# Fitting a nanobody to a turtle cystatin

The target was a cystatin domain-containing protein from Durocryptodira, a group of turtles. Its site posed a problem of mixed chemistry: loops, strands and helices placed greasy side chains beside charges and bare backbone. A binder had to cover nonpolar surface while replacing the hydrogen bonds that polar groups lose when water is displaced.

Target sequence: MSSMGGWSETLDATRKVQVIADEVKPQLEEKDKKPYPVFVAIKYRSQMVAGTNYLIKVSVSNSNDECVHLKVFQSLPHEKKGPSLTSYETGKTKNDPLEPF

Starting nanobody: QVQLVETGGGLVQAGGSLRLSCAASGNISSIIQSGWFRQAPGKQRELVAAITSSGSTDYADSVKGRFTISRDNTKGSVYLQMNSLKPEDTAVYYCAALANSSGIPDPIYWGRGTQVTVSS

Backbone model:
Amino acid sequence: MSSMGGWSETLDATRKVQVIADEVKPQLEEKDKKPYPVFVAIKYRSQMVAGTNYLIKVSVSNSNDECVHLKVFQSLPHEKKGPSLTSYETGKTKNDPLEPF
Amino acid sequence: QVQLVETGGGLVQAGGSLRLSCAASGNISSIIQSGWFRQAPGKQRELVAAITSSGSTDYADSVKGRFTISRDNTKGSVYLQMNSLKPEDTAVYYCAALANSSGIPDPIYWGRGTQVTVSS
């Protein structure tokens, strides 16, 4: 089955992953119709396509373990396009696995 | 930085086989996924096969059952065995490696490519 193929293991988010999350944050806020004043990437996975797909777990609360999962596409560098939010899942927790969607 | 060098391309008759090799050098411990892409004239570059550091593989539907990706953990080399080649497999084949790094974004390193031409 191809839905799980080509994804990396889950890794700790780095500064670069936080930058990607921040670049798609306005897209999430527009689609979900709410602000996200707390927005801290904590885990991610990546997939090679013609570009890179990312799954990013973002902590959205300082007071509980609420997370959102983002699916983000980044085109090849020579195309000079920013990352695009493909889809997202709300209502996640820090312990929910980052599964492809 | 990671450098990738492809070898093994060439001209082959339909039905034939080729084996592509990709040698990696530099910070190879940062590589979390390797793969082969191809690009025919006038077409977009497409994923052919990918392999993770844990050995999980994925293939484009058009090559499934005919192509096999593998790695040599000792040498850090990645291979693409291409069997039952068809003229539509004609393309420049690129080795690619996705690395985990502090850079923005996660860098994908590309080889220069190797031409595969399948004659009818």

Residues are numbered sequentially along each chain, not by an antibody scheme. All structures and effects on binding here were computed, so they are informed guesses rather than measurements. Each variant was built on the current lead, the best design so far, and compared with it. The first lead was the starting nanobody, which had no reliably predicted binding pose.

## 1. G to R at position 35

The binder's G35, in CDR1, had no contacts that could be assigned. Against the current lead, the R35 variant was predicted to bind worse. Its pose was also uncertain, so contacts could not explain the loss, although a long, charged side chain may be hard to fit where there was none.

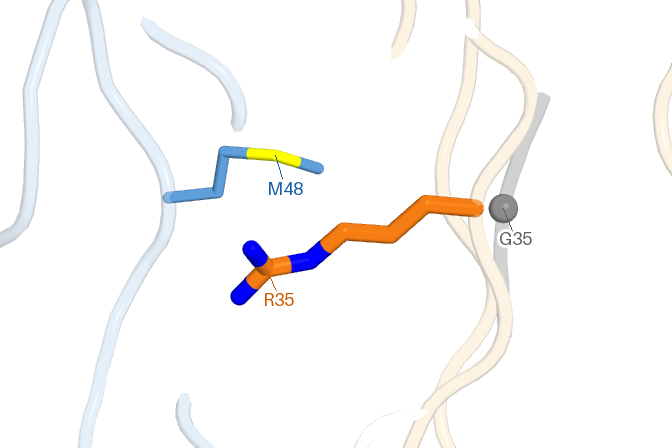
G to R at position 35 near target M48, with the old binder laid onto the new pose, the old residue in gray, the new one in orange and target residues in blue. In every panel, a dashed line is a polar contact in that particular model; the text follows the consensus of the predictions, so the two can differ.

## 2. T to V at position 52

The binder's T52, in CDR2, likewise had no known partner. Valine was expected to leave binding about as it was, and was not kept. The pose remained unresolved. Valine swaps a hydroxyl for a methyl while keeping threonine's shape, which may be why little changed.

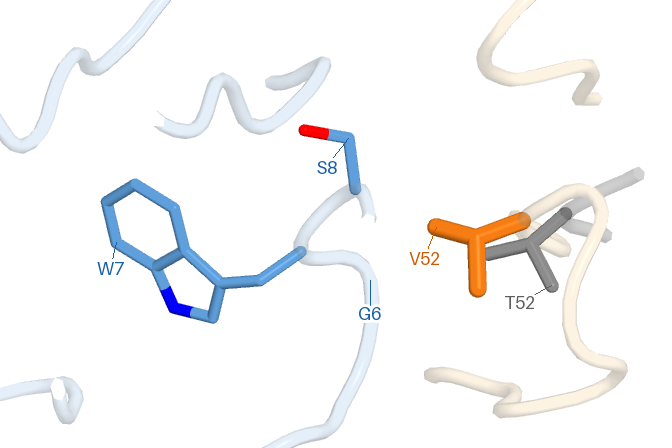
T to V at position 52, with target G6, W7 and S8.

## 3. I to T at position 108

The binder's I108 lay in CDR3, its contacts undefined. Modelled with the target, the variant seemed no different as a binder, and the lead stayed. The smaller, more polar threonine only grazed target T52, presumably too lightly to matter.

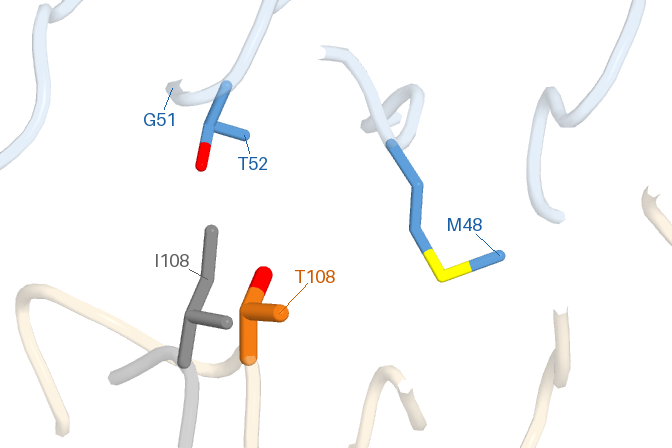
I to T at position 108, with target M48, G51 and T52.

## 4. N to M at position 100 and D to E at position 106

Neither of these CDR3 residues could be placed against the target. In the computed complex, the variant bound less favorably than the current lead. It had traded an amide for a greasy chain and lengthened an acid, but with the pose still unsettled, neither mutation could be singled out.

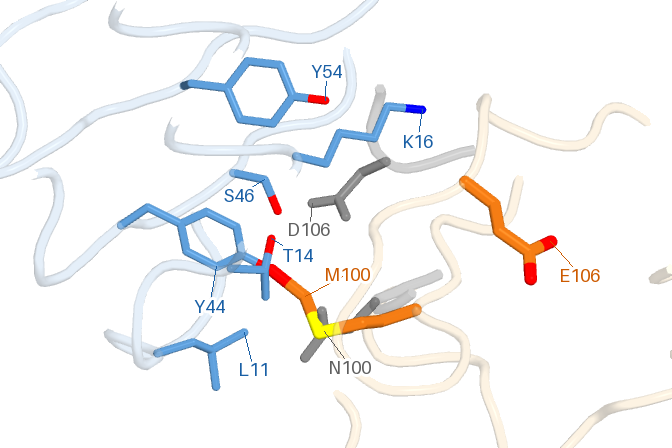
N to M at position 100 and D to E at position 106, with target L11, K16, Y44 and Y54.

## 5. P to R at position 105 and D to S at position 106

These CDR3 neighbors also lacked dependable contacts. The prediction for the pair was worse binding, again without a clear pose. Losing proline's rigidity or making the loop more positive could each have contributed.

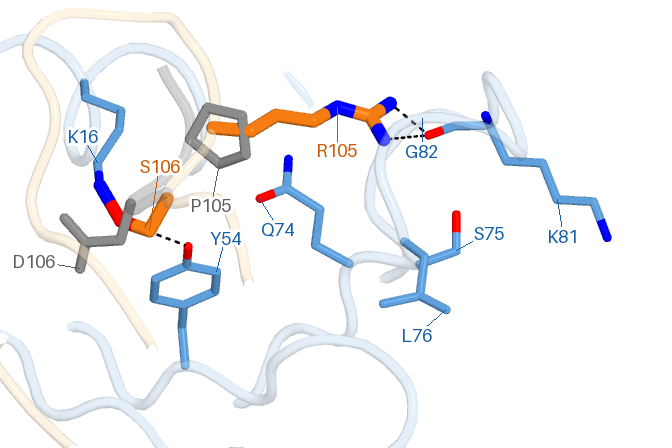
P to R at position 105 and D to S at position 106, with target K16, Y54, Q74 and L76.

## 6. D to N at position 58

The binder's D58, in CDR2, had no established contact. Asparagine was expected to improve binding, and this variant became the lead. A pose now emerged, with N58 resting against target M1. An amide costs less to bury than a carboxylate and can donate hydrogen bonds, which probably suited this largely uncharged patch.

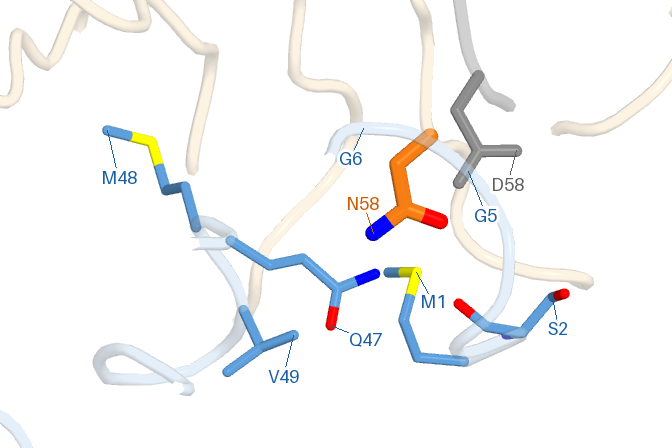
D to N at position 58, with target M1, G5, G6 and M48.

## 7. S to H at position 56

In CDR2 of the new lead, S56 hydrogen-bonded to the backbone of target G6. The modelled histidine variant appeared to be a weaker binder, and was dropped. Its pose was no longer reliable. A small hydroxyl can approach a backbone closely, and the bulkier ring probably could not.

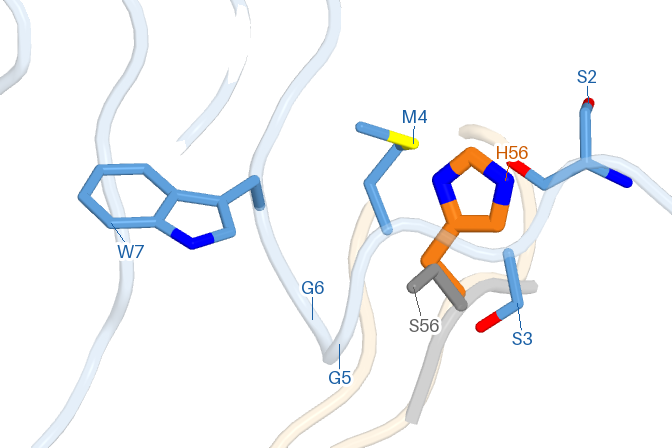
S to H at position 56, with target G5, G6 and W7.

## 8. D to P at position 106

The binder's D106 brushed target K16. In the predicted complex, the proline variant bound more favorably than the current lead, and replaced it. P106 made the same faint contact, so contacts did not explain the gain. Sitting between two other prolines, it may have stiffened CDR3 in a useful shape, something the earlier glutamate and serine would not have done.

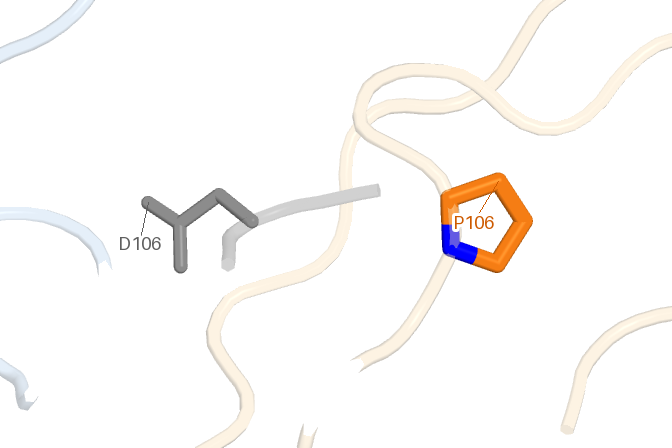
D to P at position 106, with the old binder laid onto the new pose and no target residue close enough to draw.

## 9. P to E at position 107

The next CDR3 residue, P107, also touched target K16 only lightly. Predicted binding with glutamate was far worse, and the mutation was discarded. The pose became uncertain even though an acid might have paired with the lysine, suggesting that proline's hold on the loop mattered more.

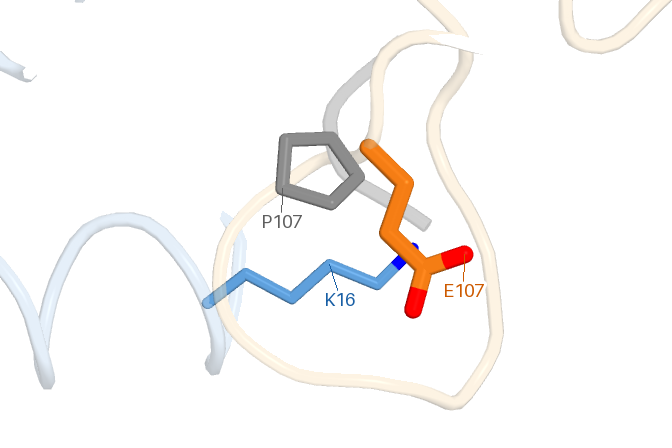
P to E at position 107, with target K16.

## 10. T to Y at position 52

By now the binder's T52 lay against target G6. Tyrosine was expected to weaken binding greatly, so threonine stayed. No dependable pose survived. Glycine lets a partner come very close to the backbone, probably leaving room for threonine or valine but not an aromatic ring.

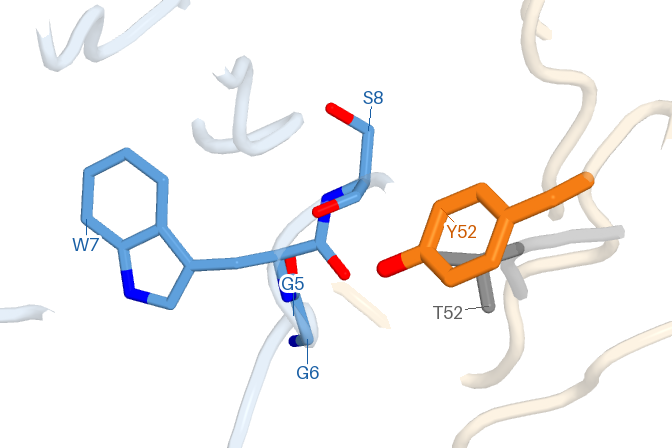
T to Y at position 52, with target G5, G6, W7 and S8.

## 11. Q to N at position 33 and L to I at position 98

The binder's Q33, in CDR1, hydrogen-bonded to target S46 and to the backbones of S46 and M48, while leaning on Q47 and M48. Its L98, in CDR3, only skimmed target S46, M48 and T52. The modelled variant emerged as a far stronger binder and became the lead.

N33 kept the bonds to target S46, exchanged the M48 backbone bond for one to the G6 backbone, and packed against S46 and M48. I98 settled onto target M48 and T52. Elsewhere, binder I32 gained contact with target Y44, binder L47 with M1, and binder T52 with W7. The shorter amide and reshaped hydrocarbon apparently let the surfaces close together, although their separate contributions were unknown.

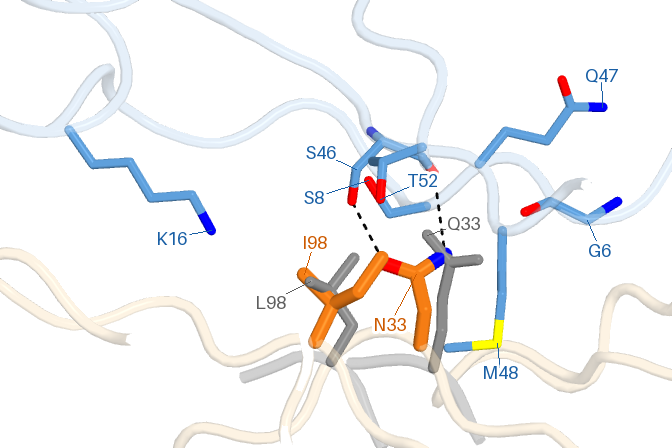
Q to N at position 33 and L to I at position 98, with target G6, S46, M48 and T52.

## 12. N to A at position 33

The binder's N33 linked target G6 and S46 through hydrogen bonds and lay against M48. In the computed complex, the alanine variant bound far less favorably than the current lead, and was set aside.

A33 retained only a glancing contact with target M48. Binder N58 also lost a hydrogen bond to the M48 backbone, though binder I108 gained contact with target G51. The amide at 33 therefore seemed to tie together two separate stretches of the target, which a methyl group could not do.

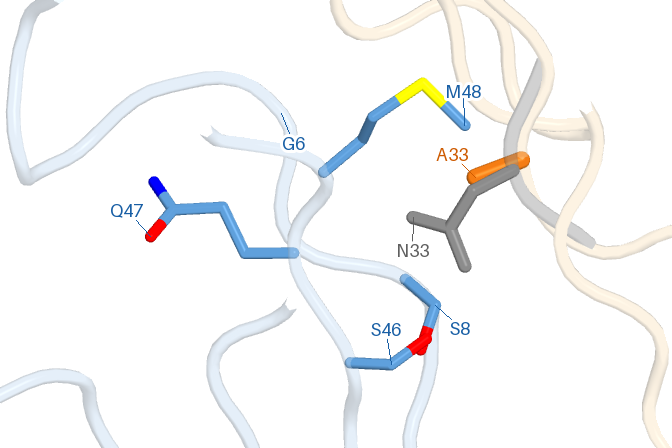
N to A at position 33, with target G6, S46 and M48.

## 13. S to R at position 54 and T to N at position 57

In CDR2, S54 touched and hydrogen-bonded to target E9, while T57 grazed target G5 and G6. Predicted binding was about equivalent, and neither mutation was kept. R54 formed a salt bridge with E9, and N57 remained peripheral. The charge pair replaced an existing hydrogen bond, and its water-stripping cost may have cancelled any benefit.

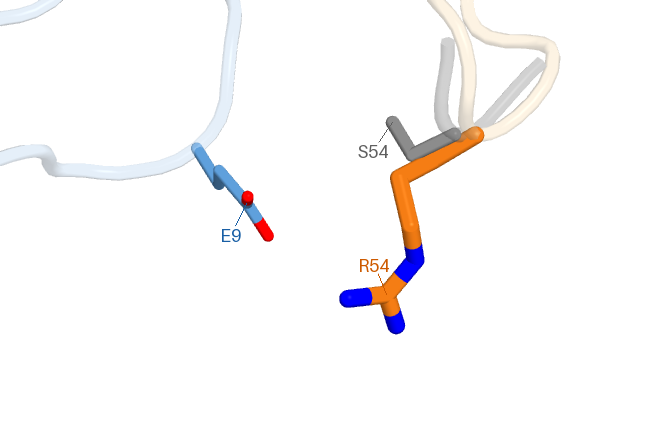
S to R at position 54, with target E9.

## 14. T to I at position 52

The binder's T52 now packed along target G6, W7 and S8. Isoleucine was expected to weaken binding sharply, and was not adopted. It touched the same residues, but binder N33 lost its packing against target S46, and binder I104 lost contact with R15. The extra bulk may have pushed the partners apart. A size limit would fit the tyrosine and valine results too, though valine was tried before any pose was clear.

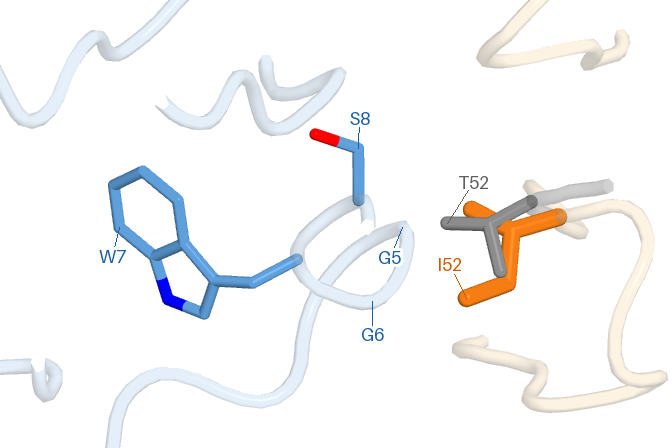
T to I at position 52, with target G6, W7 and S8.

## 15. T to N at position 57 and A to P at position 97

The binder's T57 lightly touched target G5 and G6, and its A97, in CDR3, lightly touched M48. In the model, the variant looked a much weaker binder, so the lead stood. Its pose could not be trusted. Because N57 had appeared in an earlier neutral pair, proline was the likelier cause, perhaps distorting the backbone beside binder I98.

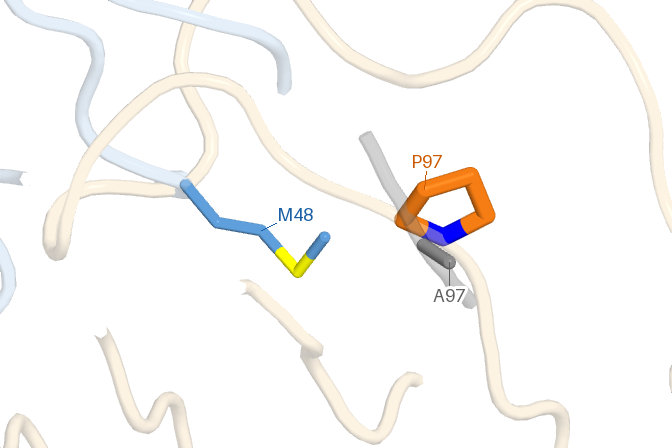
A to P at position 97 near target M48, with the variant laid onto the earlier design's pose.

## 16. Y to I at position 59 and N to M at position 100

The binder's Y59, in CDR2, brushed target M1. Its N100 packed against target L11 and Y44 and hydrogen-bonded to Y44. In the predicted complex, the variant bound less favorably than the current lead, and was not kept.

I59 had no steady contact, while M100 lay against target K16, Y44 and Y54 without the hydrogen bond. Binder N58 also lost its packing against target G5, and binder I104 against R15. Losing the Y44 bond was a plausible cause, but methionine at 100 was never tested alone.

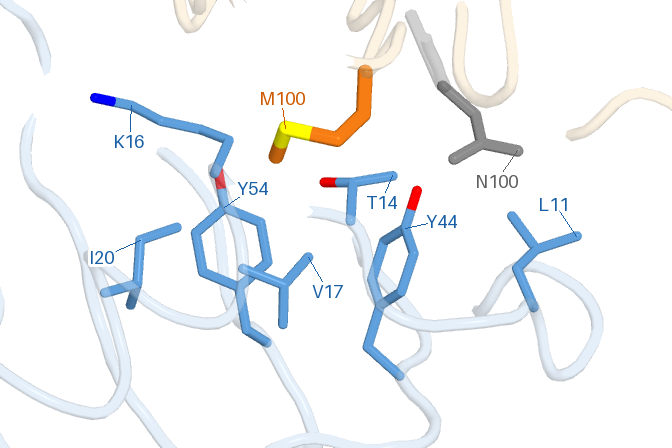
N to M at position 100, with target L11, K16, Y44 and Y54.

## 17. N to H at position 58

The binder's N58 rested on target M1 and G5 and hydrogen-bonded to the M48 backbone. The prediction for histidine was worse binding, so asparagine stayed. H58 lost that bond and merely skimmed target S2, G5, G6 and M48. The position seemed to suit a compact, neutral donor better than either a ring or the original acid.

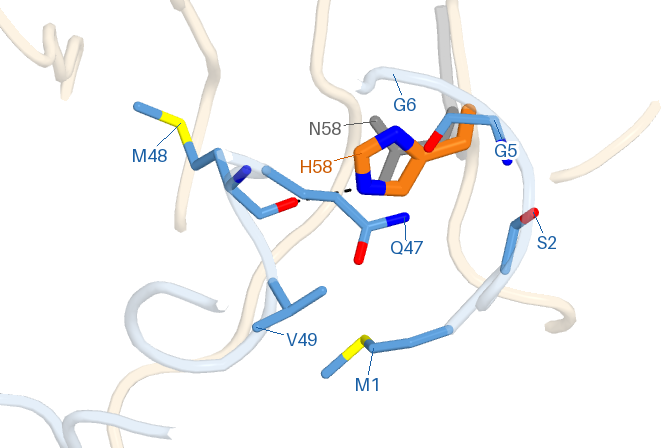
N to H at position 58, with target S2, G5, G6 and M48.

## What the predictions favored

The best design was variant 11, carrying Q to N at position 33, D to N at position 58, L to I at position 98 and D to P at position 106. It had a confidently modelled interface and was predicted to bind far better than the start.

Final nanobody: QVQLVETGGGLVQAGGSLRLSCAASGNISSIINSGWFRQAPGKQRELVAAITSSGSTNYADSVKGRFTISRDNTKGSVYLQMNSLKPEDTAVYYCAAIANSSGIPPPIYWGRGTQVTVSS

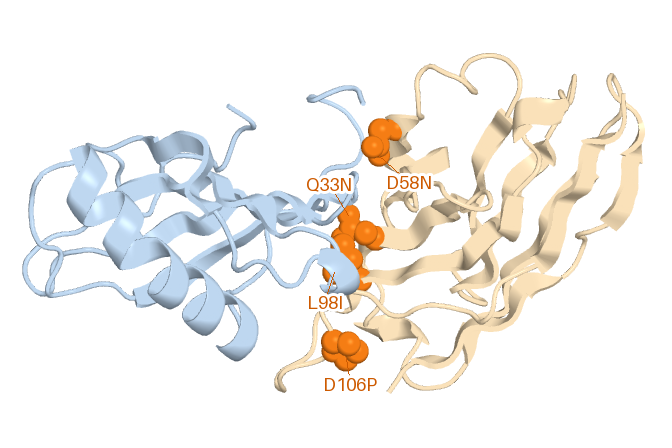
The whole final complex, with the target in pale blue, the binder in pale orange and side chains that differ from the start as orange spheres.

Target M48 was the nonpolar center, surrounded by binder F37, L47, A50, A96 and I98. Binder F37 and W110 covered target L76, binder I32 met L11 and Y44, and binder I104 and P105 lay against R15 and K16. Most of these positions were never varied, so their preferences remained untested.

Around that center, the predictions favored compact, neutral hydrogen-bonding side chains: asparagine at 33 for target G6 and S46, asparagine at 58 for the M48 backbone, serine at 56 for the G6 backbone and, less certainly, asparagine at 100 for Y44. They also favored a threonine-sized residue at 52 and prolines at 106 and 107.

A salt bridge to target E9 brought no evident gain. The predictions argued against added bulk at 52, 56 or 58, removing the amide at 33, an acid at 58 or 107, arginine at 35 and, probably, proline at 97.